The starting design is a 67-residue minibinder with no reliably predicted position on its target, a DUF4124 domain-containing protein from Marinobacter. All structures and outcomes described here are computed, and none has been measured in the laboratory.

Target sequence: MKGLLIPLLLLVTPITQAGAYRWVDENGQTHFGDRPPANAVADEVRLETAPPNLDAAASERKQRVSEFLEQSEKERAAREKNQAGQEARAAKLKAHCEALEARLKHLKSVSGIYRLNKEGERVFVNDEENERIRKEFRARVQSECEV

Starting binder sequence: SDEIVDLEIDDDDGVTVLRVTLAEARELIRELGLDQSVVYPLDDDDDDADDDDRLYFVVRAAALLDD

Computed backbone of the complex, before any changes:
Amino acid sequence: MKGLLIPLLLLVTPITQAGAYRWVDENGQTHFGDRPPANAVADEVRLETAPPNLDAAASERKQRVSEFLEQSEKERAAREKNQAGQEARAAKLKAHCEALEARLKHLKSVSGIYRLNKEGERVFVNDEENERIRKEFRARVQSECEV
Amino acid sequence: SDEIVDLEIDDDDGVTVLRVTLAEARELIRELGLDQSVVYPLDDDDDDADDDDRLYFVVRAAALLDD
């Protein structure tokens, strides 16, 4: 009926060994074999095709590589963040000094200085405070910016 | 980029302050024939809560129209 490949199904085998056993003979000597004597206590020996340590070593090596790459990325990101922070501070200072220098240029055209009170009304400073504010503003620009 | 300024318009009802670009301030001064002052904050007003200490400079409008 299913006679297509009956002979091929019988090609299997040399079942050379079903298991290995270790036993101690009456002289105290250790033997290995597939058929221990009937009067001996034998332990089955399991043969491993690969030790579990090979899989663990590969996994551990992958983990070490991953940890190295992660640490390298963290260090690079930290340097970039520090550099970006320094650049942002420099750009802010540059823009601040450009604004201060523009206002210093207009200082010659200033006819008055005032504050707003709580009602939003102008309160002009007197002549003494006016001159002090002008001096302090020039000194501030010189101190904060390269003049 | 256009500088932001406070344009002060003084009329009978009080003072109106407009926050405009410098180009807009010049156009308003010219169109309305104002003899108004342009007001600049002395300090940066970025995040300060102390508006009471802010100083304003009064500048003649004619100085702004001179290049």

Mutations always refer to the binder. Each variant is built from, and compared with, the best design so far, called the working design.

## Variant 1: Q36G/P41D

Q36G/P41D alters the binder's third strand, whose original contacts cannot be assigned. All told, the variant is predicted to bind more strongly, and it becomes the working design. Binder D41 grazes target R103, while G36 makes no lasting contact. Removing proline restores a backbone NH, which may help the strand form.

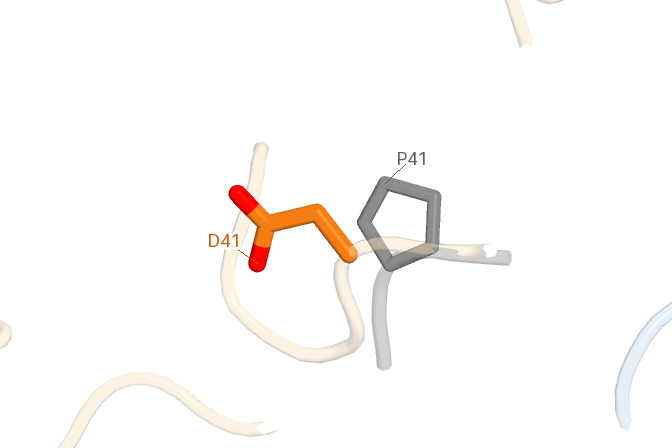
P41D is shown with the old side chain gray and the new one orange; target residues, blue elsewhere, are too distant to appear. Throughout, dashed lines are the polar contacts of just the one model drawn; a bond that most other predictions lack is treated as absent in the text.

## Variant 2: D52Y/F57W/A63L/L64N

In the fourth strand, binder F57 rests against target L107, V110 and I113. In the second helix, L64 meets target H106 and A63 brushes target H106 and S109, while loop residue D52 grazes target R115. The predicted outcome of D52Y/F57W/A63L/L64N is a large loss of binding. No dependable pose remains. Tryptophan may crowd the nonpolar patch and asparagine may weaken helix packing, but the effects cannot be separated.

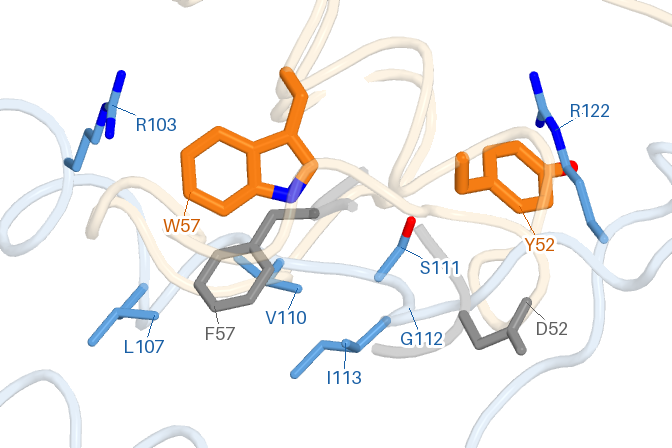
F57W and D52Y are overlaid on the earlier pose, with target residues including L107, V110 and I113.

## Variant 3: E3Y/Y56L

Binder loop residue E3 forms a salt bridge with target R103. Fourth-strand Y56 lies against target Y114 and L116, sharing a backbone hydrogen bond with the former. Relative to the working design, E3Y/Y56L is computed to be far worse. The binder cannot be placed reliably. Leucine can make the same backbone bond, so loss of the ring is one plausible cause, though E3Y may contribute.

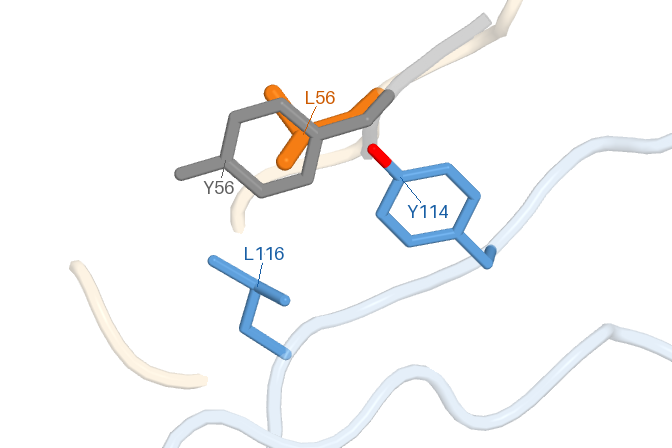
Y56L is shown beside target Y114 and L116.

## Variant 4: Y40W/R60T

Binder Y40, in the third strand, contacts target R103 and H106, and fourth-strand R60 skims target S109 and S111. With Y40W/R60T, the modelled interaction is essentially undisturbed, and the variant is not adopted. W40 keeps both partners, T60 grazes target S111, and binder D45 gains a salt bridge to target R103. The larger ring appears tolerated.

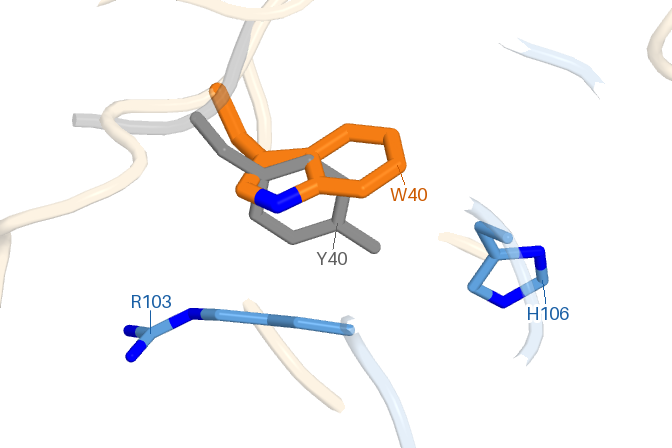
Y40W is shown with target R103 and H106.

## Variant 5: Y40F/R60A

Y40F/R60A removes the hydroxyl from the ring against target R103 and H106 and shortens the arginine near target S109 and S111. This pair favors predicted binding and is carried forward. F40 contacts target H106, binder D45 meets target H96 and pairs with R103, and binder F57 also reaches that arginine. Binder V58 loses backbone hydrogen bonds to target S111 and G112. The binder apparently reseats, though neither mutation alone can be credited.

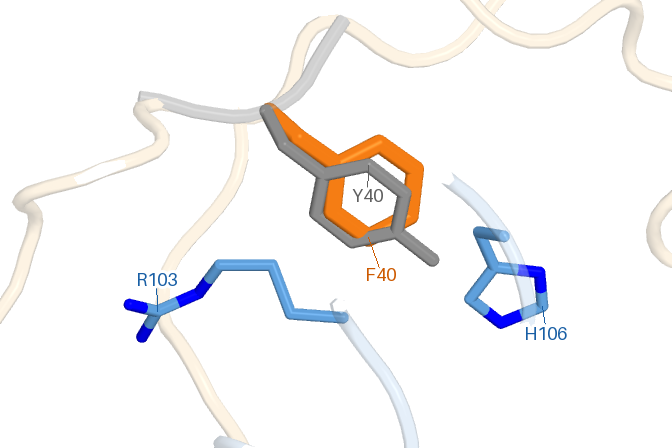
Y40F is shown with target R103 and H106.

## Variant 6: D44E/F57E

Binder loop residue D44 grazes target R103, whereas F57 nestles among target R103, H106, L107 and V110. Checked computationally, D44E/F57E looks like a severe downgrade. No clear binding mode survives, probably because burying a carboxylate beside leucine and valine is costly, although D44E is not tested separately.

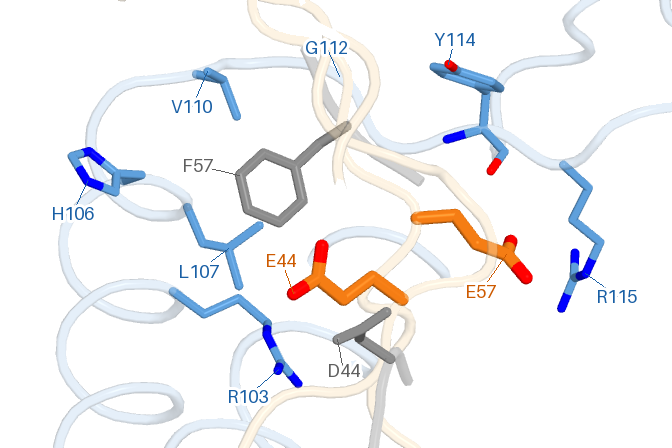
F57E and D44E are overlaid on the earlier pose, with target residues including R103, H106, L107 and V110.

## Variant 7: R54E/V58F

Binder loop residue R54 lightly touches target Y114 and R115, and fourth-strand V58 leans on target Y114. All told, R54E/V58F is expected to bind far more weakly. Its placement is uncertain. Phenylalanine may be too bulky here, or glutamate may add repulsion to an already acidic loop.

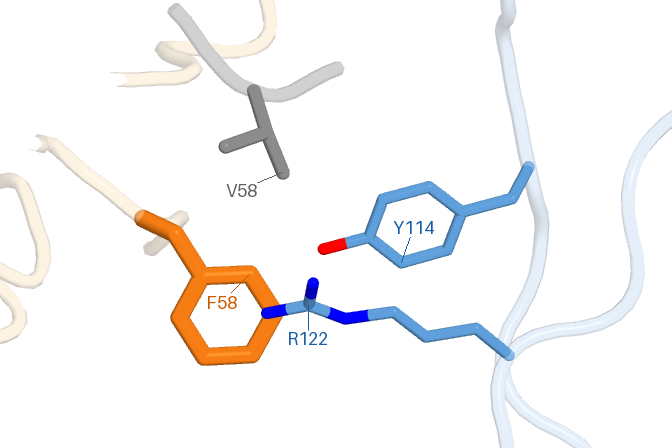
V58F is overlaid on the earlier pose beside target Y114 and R122.

## Variant 8: S1Q/F40M/L42R/D43E

Binder F40 contacts target H106. Among the loop residues, S1 has no regular partner, D43 skims target R103 and R140, and L42 meets target F137 while its backbone hydrogen-bonds to target R103. The computed outcome of S1Q/F40M/L42R/D43E is a large loss of binding. No reliable pose emerges. Losing the ring at 40 and placing a charge against target F137 are both plausible causes.

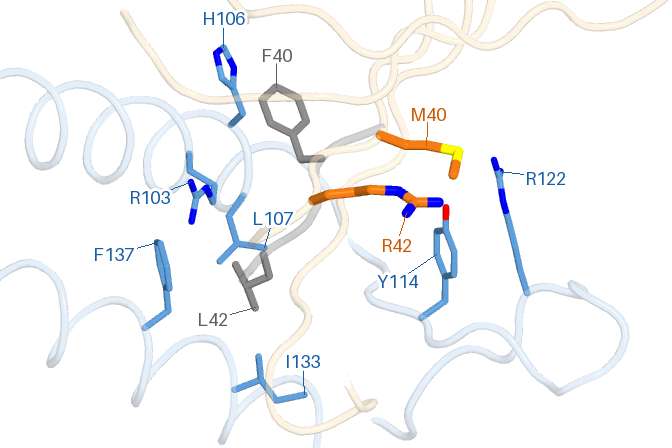
L42R and F40M are overlaid on the earlier pose, with target residues including R103, H106 and F137.

## Variant 9: F40Y/R54P

F40Y/R54P restores the hydroxyl near target H106 and replaces the arginine brushing target Y114 and R115. Against the working design, the prediction is far worse. The binder has no settled position. Since earlier designs accommodate Y40, suspicion falls on proline, which may distort the approach to the fourth strand.

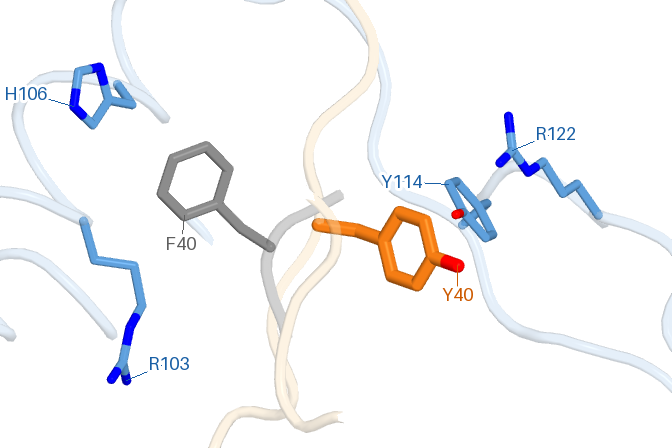
F40Y is overlaid on the earlier pose, with target residues including R103 and H106.

## Variant 10: L42Q/L64V

Binder L42 rests on target F137, and helical L64 on target H106. Due to L42Q/L64V, the predicted interaction is badly undermined. New contacts cannot be assigned. Polar glutamine may suit the aromatic surface poorly, while valine has less reach than leucine and is less favorable in helices.

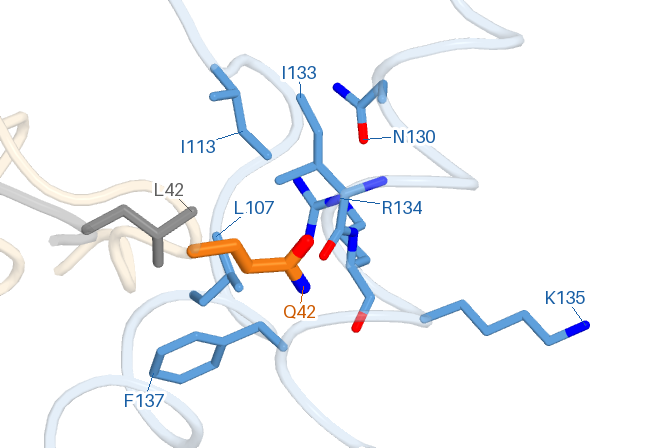
L42Q is overlaid on the earlier pose, with target residues including L107, I133 and F137.

## Variant 11: D51E/V58S

Binder loop residue D51 has no persistent partner, while V58 sits against target Y114. D51E/V58S favors modelled binding and enters the working design. E51 remains free of the target, but S58 hydrogen-bonds to target Y114. That bond from a small polar residue is the likelier explanation, although the mutations are not separated.

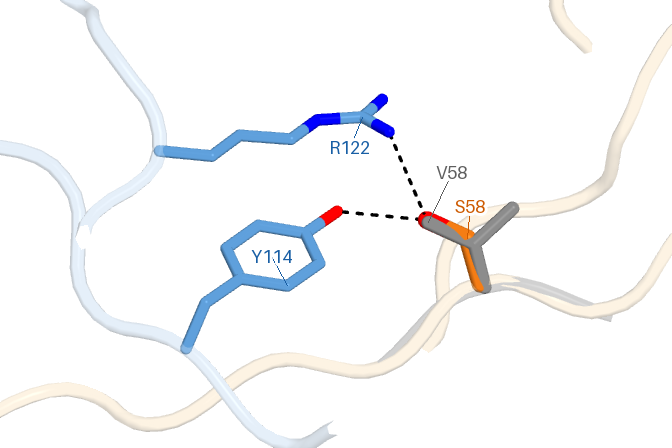
V58S is shown with target Y114 and R122.

## Variant 12: L55S

Binder L55, just before the fourth strand, lies among target I113, R115 and I133. Assessed in silico, L55S looks like a major downgrade. The binder loses its defined pose. This single mutation shows that the position matters, probably because serine is too small and polar to cover the isoleucines.

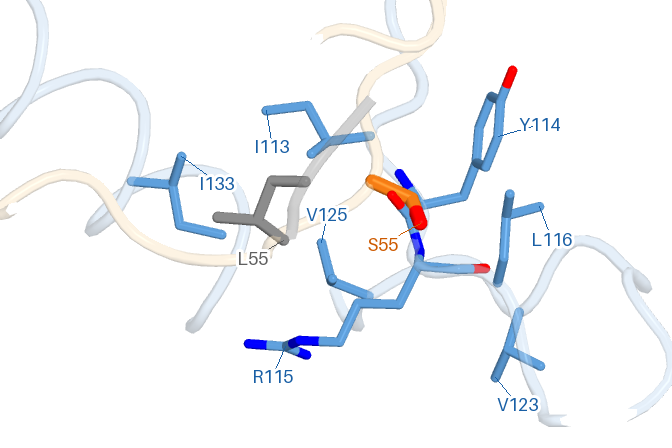
L55S is overlaid on the earlier pose, with target residues including I113, R115 and I133.

## Variant 13: E3V

Binder E3 lies along target R103 and forms a salt bridge with it. All told, the E3V variant is predicted to bind more strongly, and it is kept. V3 settles on target A99, while binder F57 loses contact with target R103. A compact nonpolar contact may be worth more here than an ion pair that competes with water.

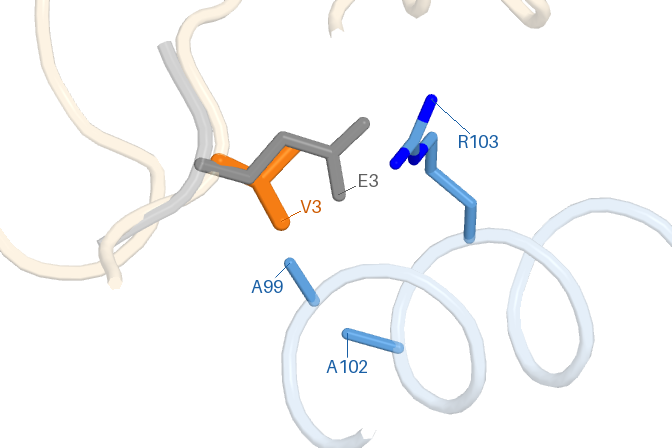
E3V is shown with target A99, A102 and R103.

## Variant 14: S1L/F40L

Binder S1 makes no lasting contact, and F40 lies against target H106. The expected outcome of S1L/F40L is a large loss of binding. L1 stays unengaged and L40 still meets the histidine. However, binder D45 loses its salt bridge to target R103, and binder V59 and L64 part from target V110 and H106, respectively. The flat ring may therefore help seat the wider interface.

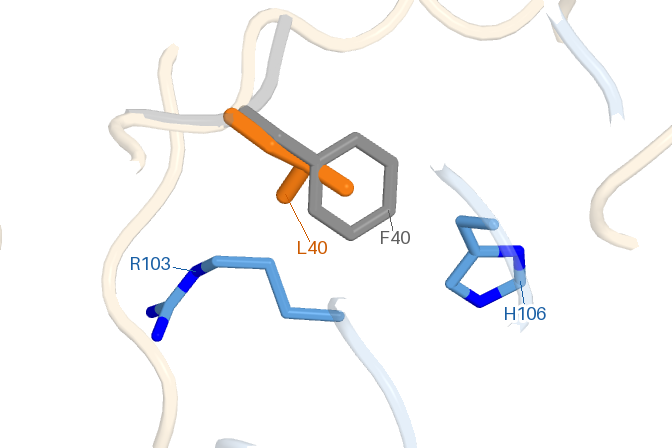
F40L is shown with target R103 and H106.

## Variant 15: R54Y/V59W

Binder R54 skims target Y114 and R115, and fourth-strand V59 contacts target V110. Compared with the working design, R54Y/V59W is modelled as far worse. No trustworthy pose is found. Tryptophan may overfill the space beside the target valine, though R54Y could share responsibility.

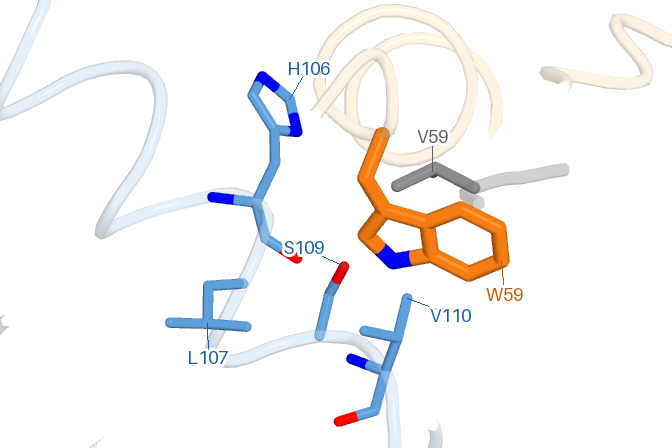
V59W is overlaid on the earlier pose beside target H106, L107, S109 and V110.

## Variant 16: D44G/D47P/A49L/A60P

Binder D44 grazes target R103, while loop residues D47 and A49 and fourth-strand A60 have no regular partners. Due to D44G/D47P/A49L/A60P, the predicted interaction is reinforced, and all four are retained. The new residues add no contacts themselves. Target R103 trades a backbone hydrogen bond from binder L42 for one from D41, regains binder F57 and loses its salt bridge with binder D45. Binder R26 loses a hydrogen bond to target H106. These shifts do not clearly explain the gain; altered backbone flexibility may contribute.

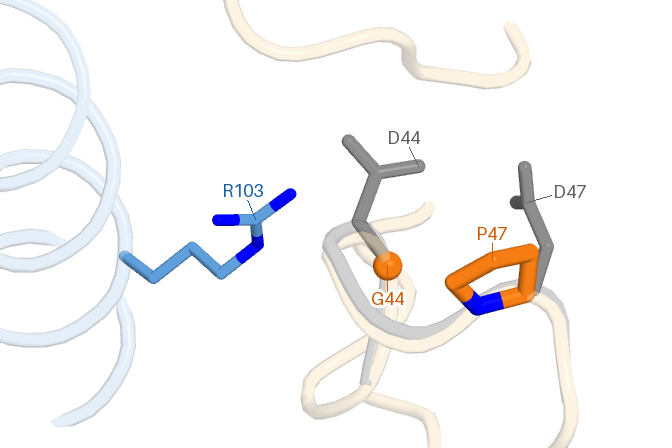
D44G and D47P are shown with target R103.

## Variant 17: V3E/F40M

Binder V3 now contacts target A99 and R103, and F40 remains against target H106. Checked computationally, V3E/F40M looks like a steep downgrade. Its position is unresolved. Glutamate is less favorable than valine at position 3 but supports a pose in earlier designs, so losing the ring probably adds to the damage.

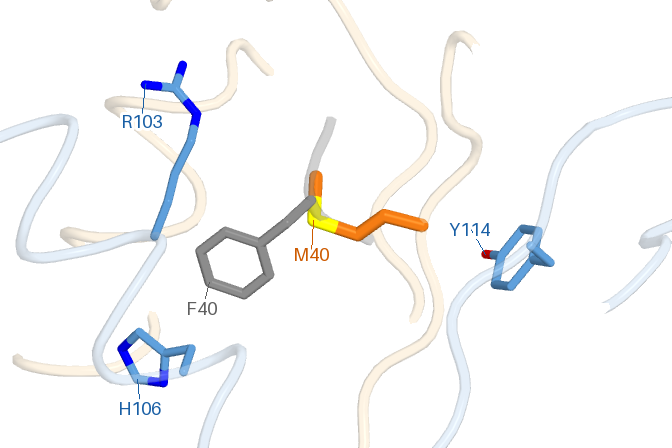
F40M is overlaid on the earlier pose beside target R103, H106 and Y114.

## Final design and target preferences

Variant 16 is the best overall and is predicted to bind far better than the start. It carries E3V/Q36G/Y40F/P41D/D44G/D47P/A49L/D51E/V58S/R60P.

Final binder sequence: SDVIVDLEIDDDDGVTVLRVTLAEARELIRELGLDGSVVFDLDGDDPDLDEDDRLYFSVPAAALLDD

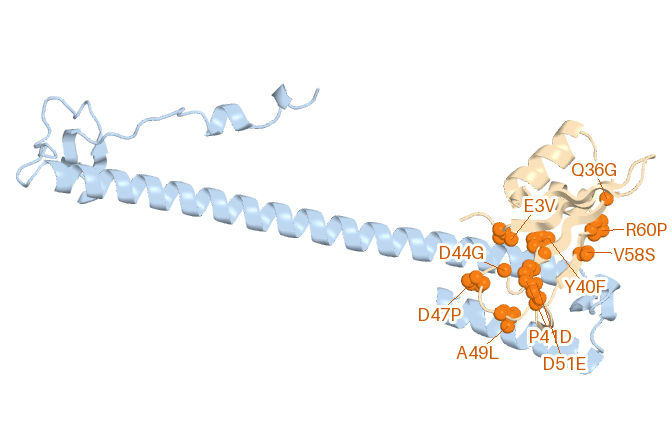
The final complex shows the target in pale blue, the binder in pale orange, and side chains that differ from the start as orange spheres.

The predictions favor a binder strand that pairs with the target backbone at Y114, flanked by closely fitting nonpolar side chains. On the binder, this means leucine at 55 against target I113 and I133, tyrosine at 56 over target Y114 and L116, and phenylalanine at 57 beside target L107 and V110. A small hydrogen-bonding residue at 58 and a compact valine at 59 complete the stretch.

Along the target helices, the predictions favor an aromatic ring at binder position 40 and leucine at 64 for target H106, leucine at 42 for target F137, and valine at 3 for target A99. Binder E8, D45 and D67 form salt bridges with target R122, R140 and K105, respectively, although no variant tests their importance.

The predictions disfavor polar or charged replacements at binder positions 42, 55, 57 and 64, bulkier side chains at 57 to 59, and loss of the rings at 40 and 56. Only the preferences at 3 and 55 rest on single mutations; the others are inferred from combined changes.